The starting design was a nanobody modelled against a DUF3297 family protein from a Betaproteobacteria bacterium. Its CDR2 loop sat on a largely hydrophobic patch, with CDR1, CDR3 and a little framework touching the surrounding surface. All structures and binding changes here were computed, and none was observed in an experiment.

Target sequence: MTEPTEKPALPDHLSADPRSPHHHPAIFEHDIGIRLNDKERNDVEEYCISEGWVKVPVGNSRDRKGNPLTIKLKGKVEAYYR

Starting nanobody: QVQLQESGGGLVQAGGSLRLSCAASGSISHALRDGWYRQAPGKLRELVAAIYIFGGTEYADSVKGRFTISRDNAKNTVYLQMNSLKAEDTAVYYCNAEIFDEYGKYDYWGQGTQVTVSS

Structure prediction before any mutation:
């Protein structure tokens, strides 16, 4: 019996940065939603559910070398497949 | 380096439909944000639609209900389905992506594709 291919479980900690040990490319083949304190955020670059934070960019002034400032926003984090 | 290539533009009658494609090639990482922008002569470039890695979609008010952005991650391609086209939709359409790669986070633009809506 062949098991069907399924979406991976969403991890507790996930980063969009491919250099991160928390980066999981197979997860990003699917559409993912993130809420912080029950409000959807589009600007998340990394989340941790158990520690209760998301990383977001600070401002919009990053150069083409890719060195943006980020901050952690604390709160209730929910991740889901759309 | 990532290169973005638009396709699907052209001449269409009002009320018609077009589908734009934006194919990404090169050293590919996941896009944090893919977007379609447009610029008509004498006007500023404006956001039409965006789709986010961790979020939903956004649309300009002028296109809501008529345009749909979508993404095929297996093909590294973003689409803009444009229905019920109006003369006001005539513009050069540009795709844009904010992408992480192994060297950092970068903003990429396509060359643009012309959409002309005749009445």
């Amino acid at each position: 019996m062949t098991e069907p291919t399924e979406k991976p479980a969403l991890p507790d900690h996930l980063s969009a940065d491919p250099r991160s040990p928390h980066h999981h490319p197979a997860i990003f083949e699917h559409d993912i939603g993130i809420r912080l304190n029950d409000k959807e955020r589009n600007d998340v670059e990394e989340y941790c559910i158990s520690e209760g934070w998301v990383k977001v960019p600070v401002g919009n002034s990053r150069d083409r070398k890719g060195n943006p400032l980020t901050i952690k926003l604390k709160g209730k984090v929910e991740a889901y497949y759309r | 380096q990532v290169q973005l290539q638009e396709s699907g533009g052209g001449l269409v009658q009002a009320g018609g439909s077009l589908r734009l494609s934006c194919a990404a090639s090169g050293s590919i990482s996941h896009a944090l944000r893919d977007g379609w922008y447009r610029q008509a002569p004498g006007k500023l470039r404006e956001l039409v639609a965006a789709i986010y890695i961790f979020g939903g979609t956004e649309y300009a008010d002028s296109v809501k209900g008529r345009f749909t952005i979508s993404r095929d991650n297996a093909k590294n391609t973003v689409y803009l389905q444009m229905n019920s086209l109006k003369a006001e939709d005539t513009a050069v359409y540009y795709c844009n992506a904010e992408i992480f790669d192994e060297y950092g986070k970068y903003d990429y633009w396509g060359q643009g594709t012309q959409v002309t809506v005749s009445s």

Numbering runs sequentially along each chain, without an antibody scheme. At the centre, the binder's Phe54 nestled among the target's Leu14, Phe28, Ile32, Ile34, Val44, Glu45 and Tyr47. The binder's His30 and Ile53 also leaned on Phe28, while its Arg71 and Lys105 formed salt bridges with the target's Asp31 and Glu45, respectively. Every swap below was made in the binder and judged against the incumbent, the best design up to that point.

The first candidate, Tyr52Asn + Phe100Ile + Lys105Tyr, was predicted to bind much more tightly. In CDR2, Tyr52 had rested against the target's Asn42, whereas the smaller Asn52 hydrogen-bonded to the backbone of Val44. In CDR3, position 100 shifted from the target's Ala16, Asp17 and Pro18 to Pro18 and Arg19. Tyr105 gave up the salt bridge to Glu45 but lay along the target's Arg62, Gly66 and Pro68, hydrogen-bonding to Arg62. The binder's Phe54 also gained a backbone-to-backbone hydrogen bond with the target's Ile32. No single swap could be credited, and all three entered the incumbent.

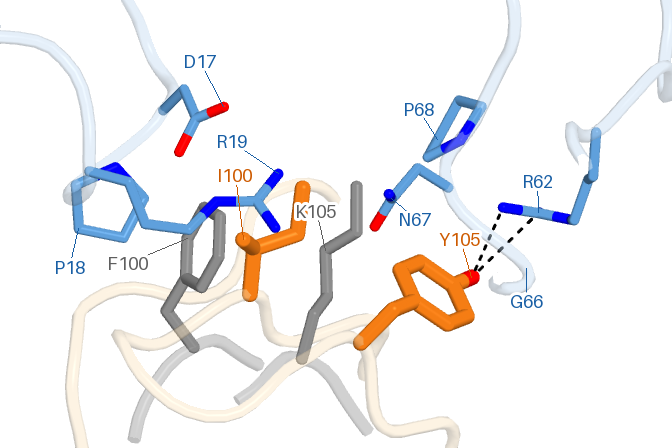
Lys105Tyr and Phe100Ile near the target's Pro18, Arg19, Arg62 and Pro68, with the old binder laid onto the new pose, old side chains gray, new ones orange and target residues blue. Dashes in these pictures mark polar contacts in a single prediction; some don't hold up in repeat predictions, and the text doesn't count them.

Asn52Gln was predicted to be severely damaging. No reliable pose emerged, so new contacts could not be read. Glutamine carries the same amide one carbon further out, which suggests that the bond to the target's Val44 backbone depended on asparagine's reach.

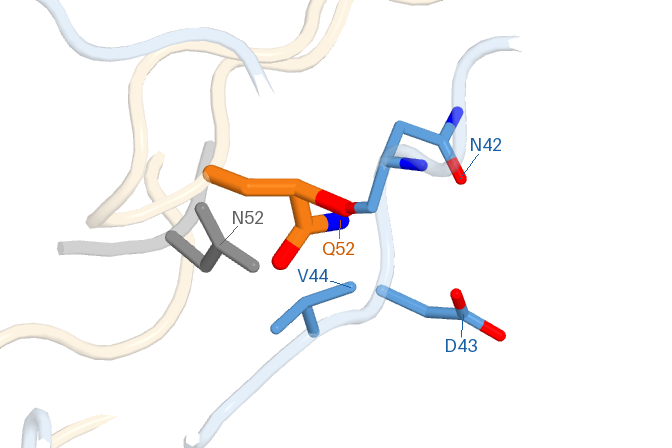
Asn52Gln beside the target's Asn42, Asp43 and Val44.

With Glu98Leu in CDR3, the nanobody was predicted to bind more tightly. Glu98 had only grazed the target's Arg62, and leucine brushed both Arg62 and Pro68. The binder's Tyr105 gained contact with the target's Asn67 but lost its hydrogen bond to Arg62. These mixed changes did not explain the gain, though shedding a poorly paired charge may have helped. Leu98 was carried forward.

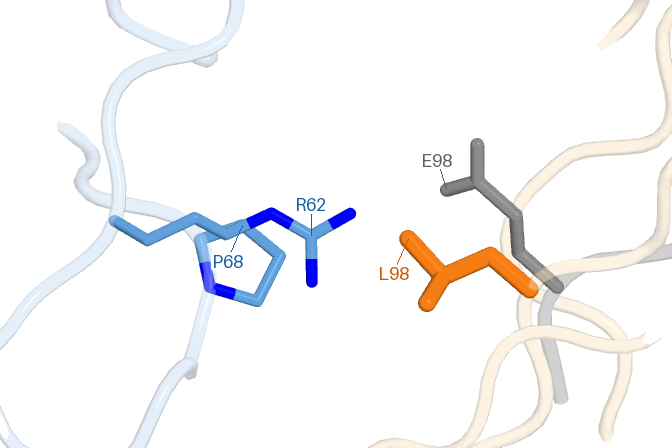
Glu98Leu with the target's Arg62 and Pro68.

Asn52Thr + Gly56Ser + Asp107Glu was predicted to bind far more weakly, and the model could not place it with confidence. The swaps altered the residue bonded to the target's Val44, a CDR2 glycine skimming its Asn42 and Arg82, and the CDR3 aspartate salt-bridged to its Arg62. Any of them could have been responsible.

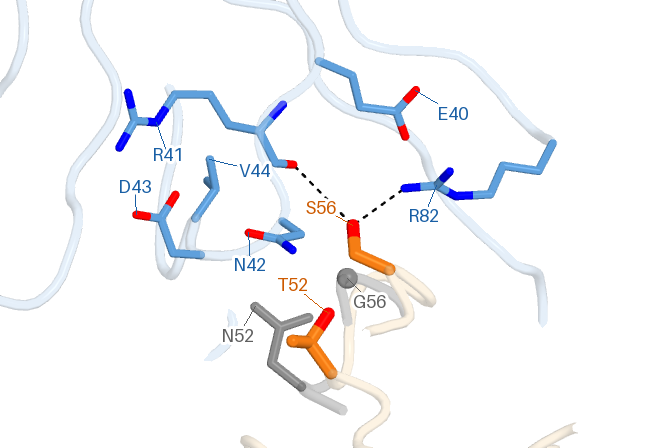
Gly56Ser and Asn52Thr near the target's Asn42, Val44 and Arg82.

For Tyr105Arg + Asp107Ser, the prediction was much weaker binding. Arg105 formed a salt bridge with the target's Glu45 and still touched Pro68, but left Asn67. Ser107 had no lasting contact, so the bridge to the target's Arg62 disappeared. The new charge pair apparently did not repay what was lost.

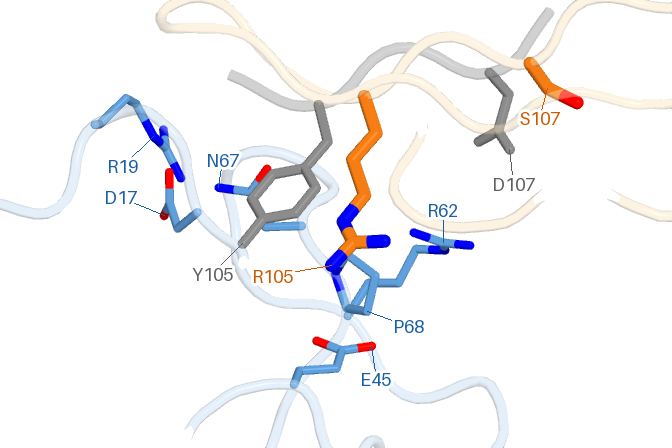
Tyr105Arg and Asp107Ser with the target's Glu45, Arg62, Asn67 and Pro68.

Tyr106Phe was predicted to be tolerated, leaving binding about the same. Neither ring at this CDR3 position engaged the target consistently, so the hydroxyl probably had little to contribute. The incumbent kept its tyrosine.

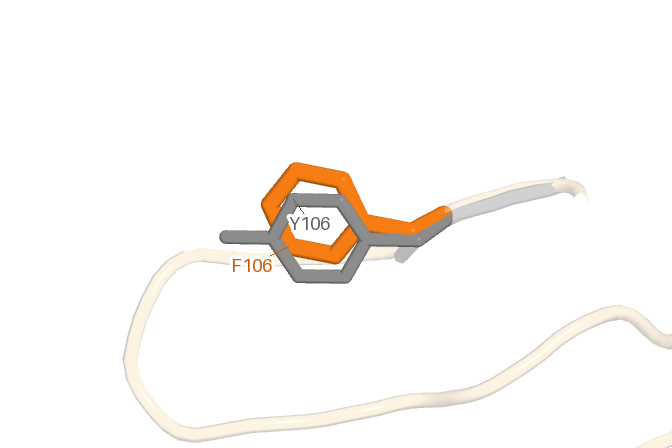
Tyr106Phe, with no target residue near enough to be drawn.

Asp101Gly + Glu102Trp was predicted to be advantageous. Both CDR3 positions only skimmed the target's Arg19, before and after. The changes came elsewhere: the binder's Ile100 regained contact with Arg19, and its His30 moved from the target's Pro18 to Phe28 and hydrogen-bonded to Glu29. A reshaped loop may have let the nanobody settle differently. The pair joined the incumbent together.

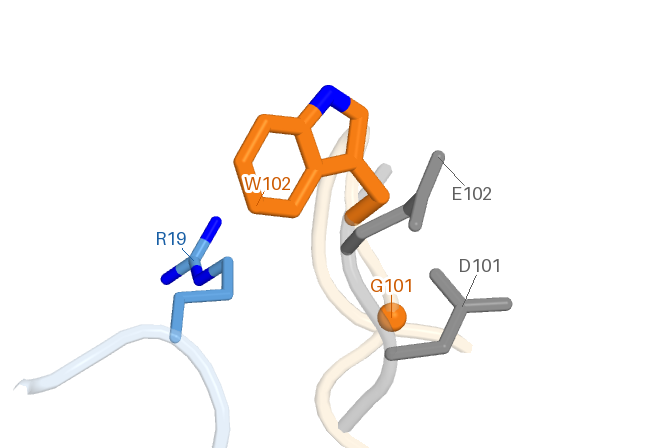
Asp101Gly and Glu102Trp beside the target's Arg19.

Next came Gly104Arg, predicted to be tolerated with no real change in binding. Glycine had lightly touched the target's Arg19, and arginine was just as marginal against Asn67. The binder's Trp102 picked up a backbone hydrogen bond with Arg19, without evident benefit. Gly104 stayed.

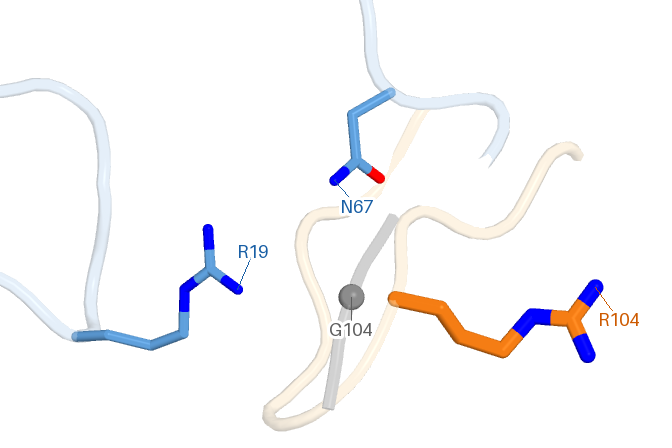
Gly104Arg with the target's Arg19 and Asn67.

Leu32Tyr + Gly55Ala + Thr57His was predicted to be highly damaging. It yielded no trustworthy pose. In CDR1, Leu32 had lain against the target's Glu45. In CDR2, Gly55 had grazed the target's Asp31 and Arg82, and Thr57 its Asn42. Each swap added bulk, so crowding was plausible, but the culprit could not be identified.

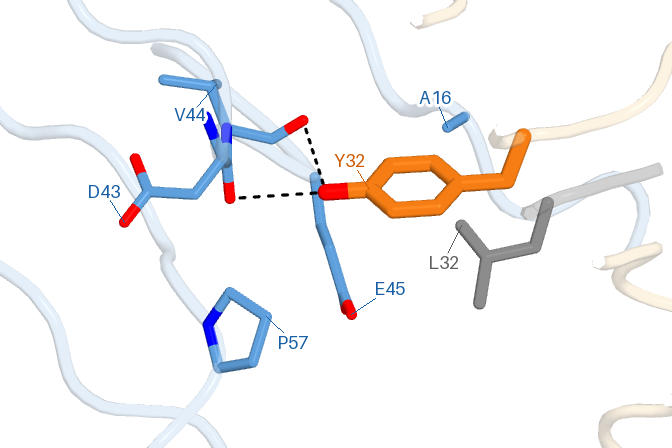
Leu32Tyr near the target's Ala16, Val44 and Glu45.

The candidate carrying Ile100Leu + Tyr105Arg was predicted to bind much more weakly. Leu100 kept the target's Asp17 but exchanged Pro18 and Arg19 for Pro68. Arg105 again paired with the target's Glu45, touching Pro57 and Pro68. The binder's Asn52 switched from the Val44 backbone to that of Asn42, while its His30 and Asp107 lost their links to the target's Glu29 and Arg62. Such widespread changes suggested a shifted pose.

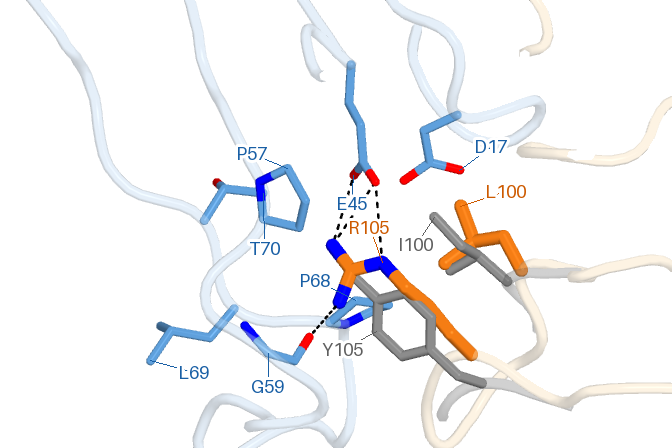
Tyr105Arg and Ile100Leu near the target's Asp17, Glu45, Pro57 and Pro68, with the old binder laid onto the new pose.

On its own, Leu32Arg was predicted to be very damaging. Where leucine had simply rested on the target's Glu45, arginine formed a salt bridge with it and reached Pro68. The contacts alone did not account for the loss. Stripping water from a long, charged side chain may have cost more than the bridge returned.

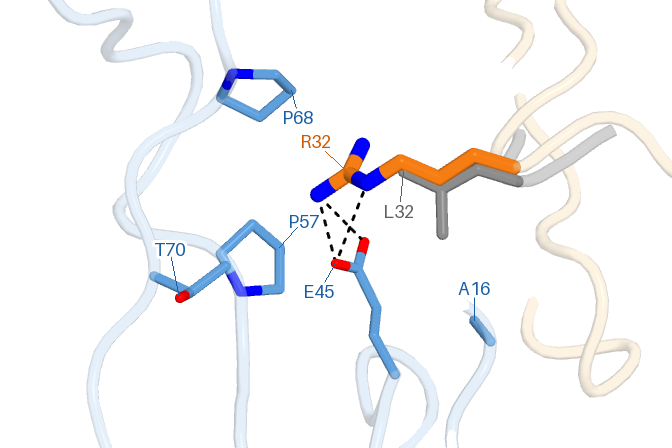
Leu32Arg with the target's Glu45 and Pro68.

Far weaker binding was predicted for Ile53Thr + Leu98Trp + Tyr105Gln. Thr53 kept isoleucine's partners, the target's Ala16 and Phe28, but offered them less hydrophobic surface. Trp98 pressed more fully on the target's Arg62 and Pro68, while Gln105 left Pro68 and hydrogen-bonded to Asn67 and the Gly66 backbone. Across the interface, the binder's His30 lost the target's Phe28 and Glu29, and its Arg71 lost Asp31. Local gains seemed to come at the expense of the opposite edge.

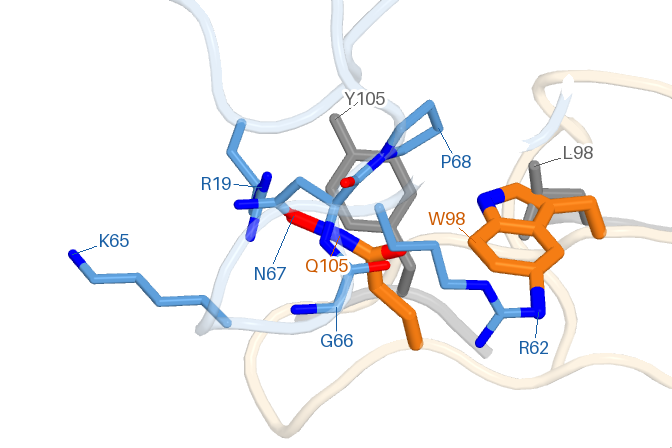
Tyr105Gln and Leu98Trp with the target's Arg62, Gly66, Asn67 and Pro68.

Phe54Leu + Leu98Phe was predicted to weaken binding sharply. The model found no convincing arrangement. Leu98 had been peripheral, whereas Phe54 filled the hydrophobic patch around the target's Phe28, Ile32 and Val44. Losing that ring was the likelier cause, although it was never tested alone.

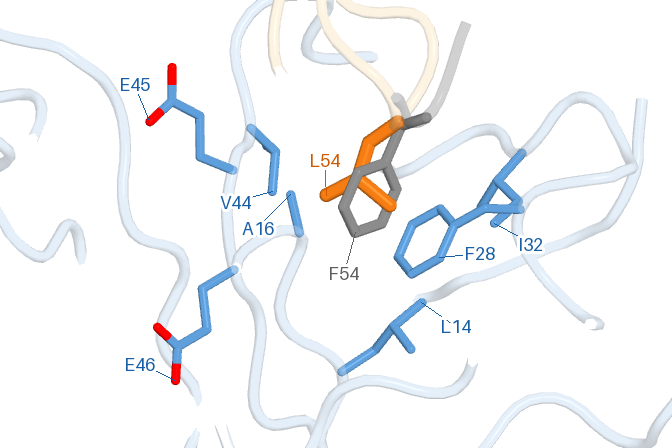
Phe54Leu among the target's Leu14, Phe28, Ile32 and Val44.

Leu32Arg + Asp107Trp was predicted to bind far more weakly. Arg32 again bridged to the target's Glu45. Trp107 traded the salt bridge with the target's Arg62 for packing against Arg62 and Pro68, plus a hydrogen bond to the Gly66 backbone. Since Leu32Arg had been damaging by itself, this showed only that tryptophan did not rescue it.

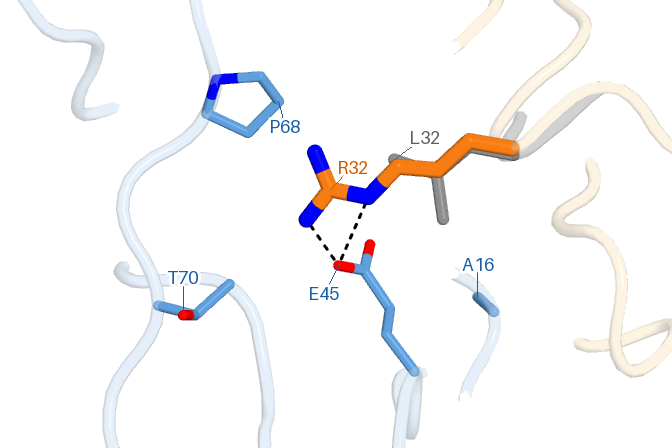
Leu32Arg near the target's Ala16, Glu45 and Pro68.

The combination Leu98Asp + Gly101Asp + Trp102Tyr was predicted to be strongly damaging. Asp98 lost leucine's light touch on the target's Arg62 and Pro68, and positions 101 and 102 remained marginal, near Pro18 and Arg19. The binder's His30 let go of the target's Phe28 and Glu29. Returning acids to this loop may have undone the earlier gains.

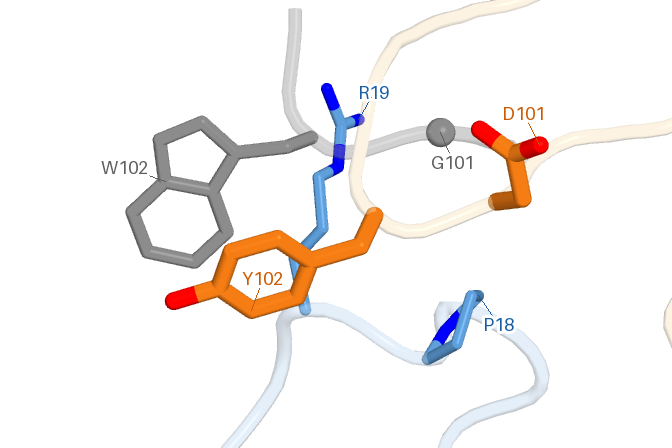
Trp102Tyr and Gly101Asp beside the target's Pro18 and Arg19.

Tyr105Trp was predicted to bind more weakly. The larger ring kept the target's Asn67 and Pro68 and reached Asp17 and Pro18, and the residue gained a backbone hydrogen bond with Arg62. However, the binder's Ile100 lost Asp17, suggesting that tryptophan intruded on its neighbour's space.

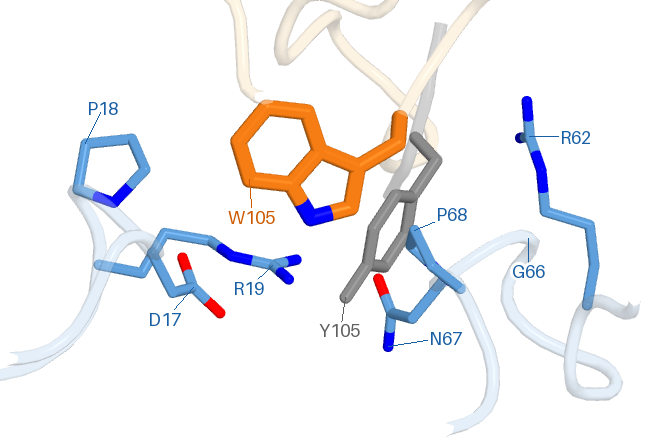
Tyr105Trp with the target's Asp17, Pro18, Arg62, Asn67 and Pro68.

The best design overall was therefore Tyr52Asn + Glu98Leu + Phe100Ile + Asp101Gly + Glu102Trp + Lys105Tyr. It was predicted to bind much more tightly than the start, with a confidently modelled interface.

Final nanobody: QVQLQESGGGLVQAGGSLRLSCAASGSISHALRDGWYRQAPGKLRELVAAINIFGGTEYADSVKGRFTISRDNAKNTVYLQMNSLKAEDTAVYYCNALIIGWYGYYDYWGQGTQVTVSS

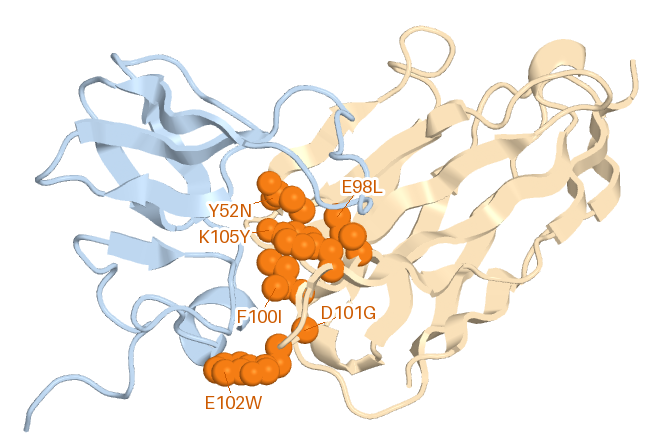
The whole final complex, with the target pale blue, the binder pale orange and side chains that differ from the start as orange spheres.

For this target, the predictions favored a binder with an aromatic Phe54 in the hydrophobic patch, flanked by Ile53 and His30 on the target's Phe28. They favored a short amide at binder position 52 for the Val44 backbone, and a compact, nonpolar Leu32 against Glu45. In CDR3, the preferred set was Ile100 along the target's Asp17 to Arg19, Tyr105 on its Asn67 and Pro68, and uncharged residues at 98, 101 and 102, though only Leu98 was introduced alone. The binder's Arg71 and Asp107 supplied salt bridges to the target's Asp31 and Arg62, while its positions 104 and 106 tolerated the swaps tried.

The predictions argued against lengthening the binder's Asn52, enlarging its Tyr105 or aiming an arginine at the target's Glu45. Every candidate that added such an arginine made the salt bridge, and each was predicted to bind far more weakly.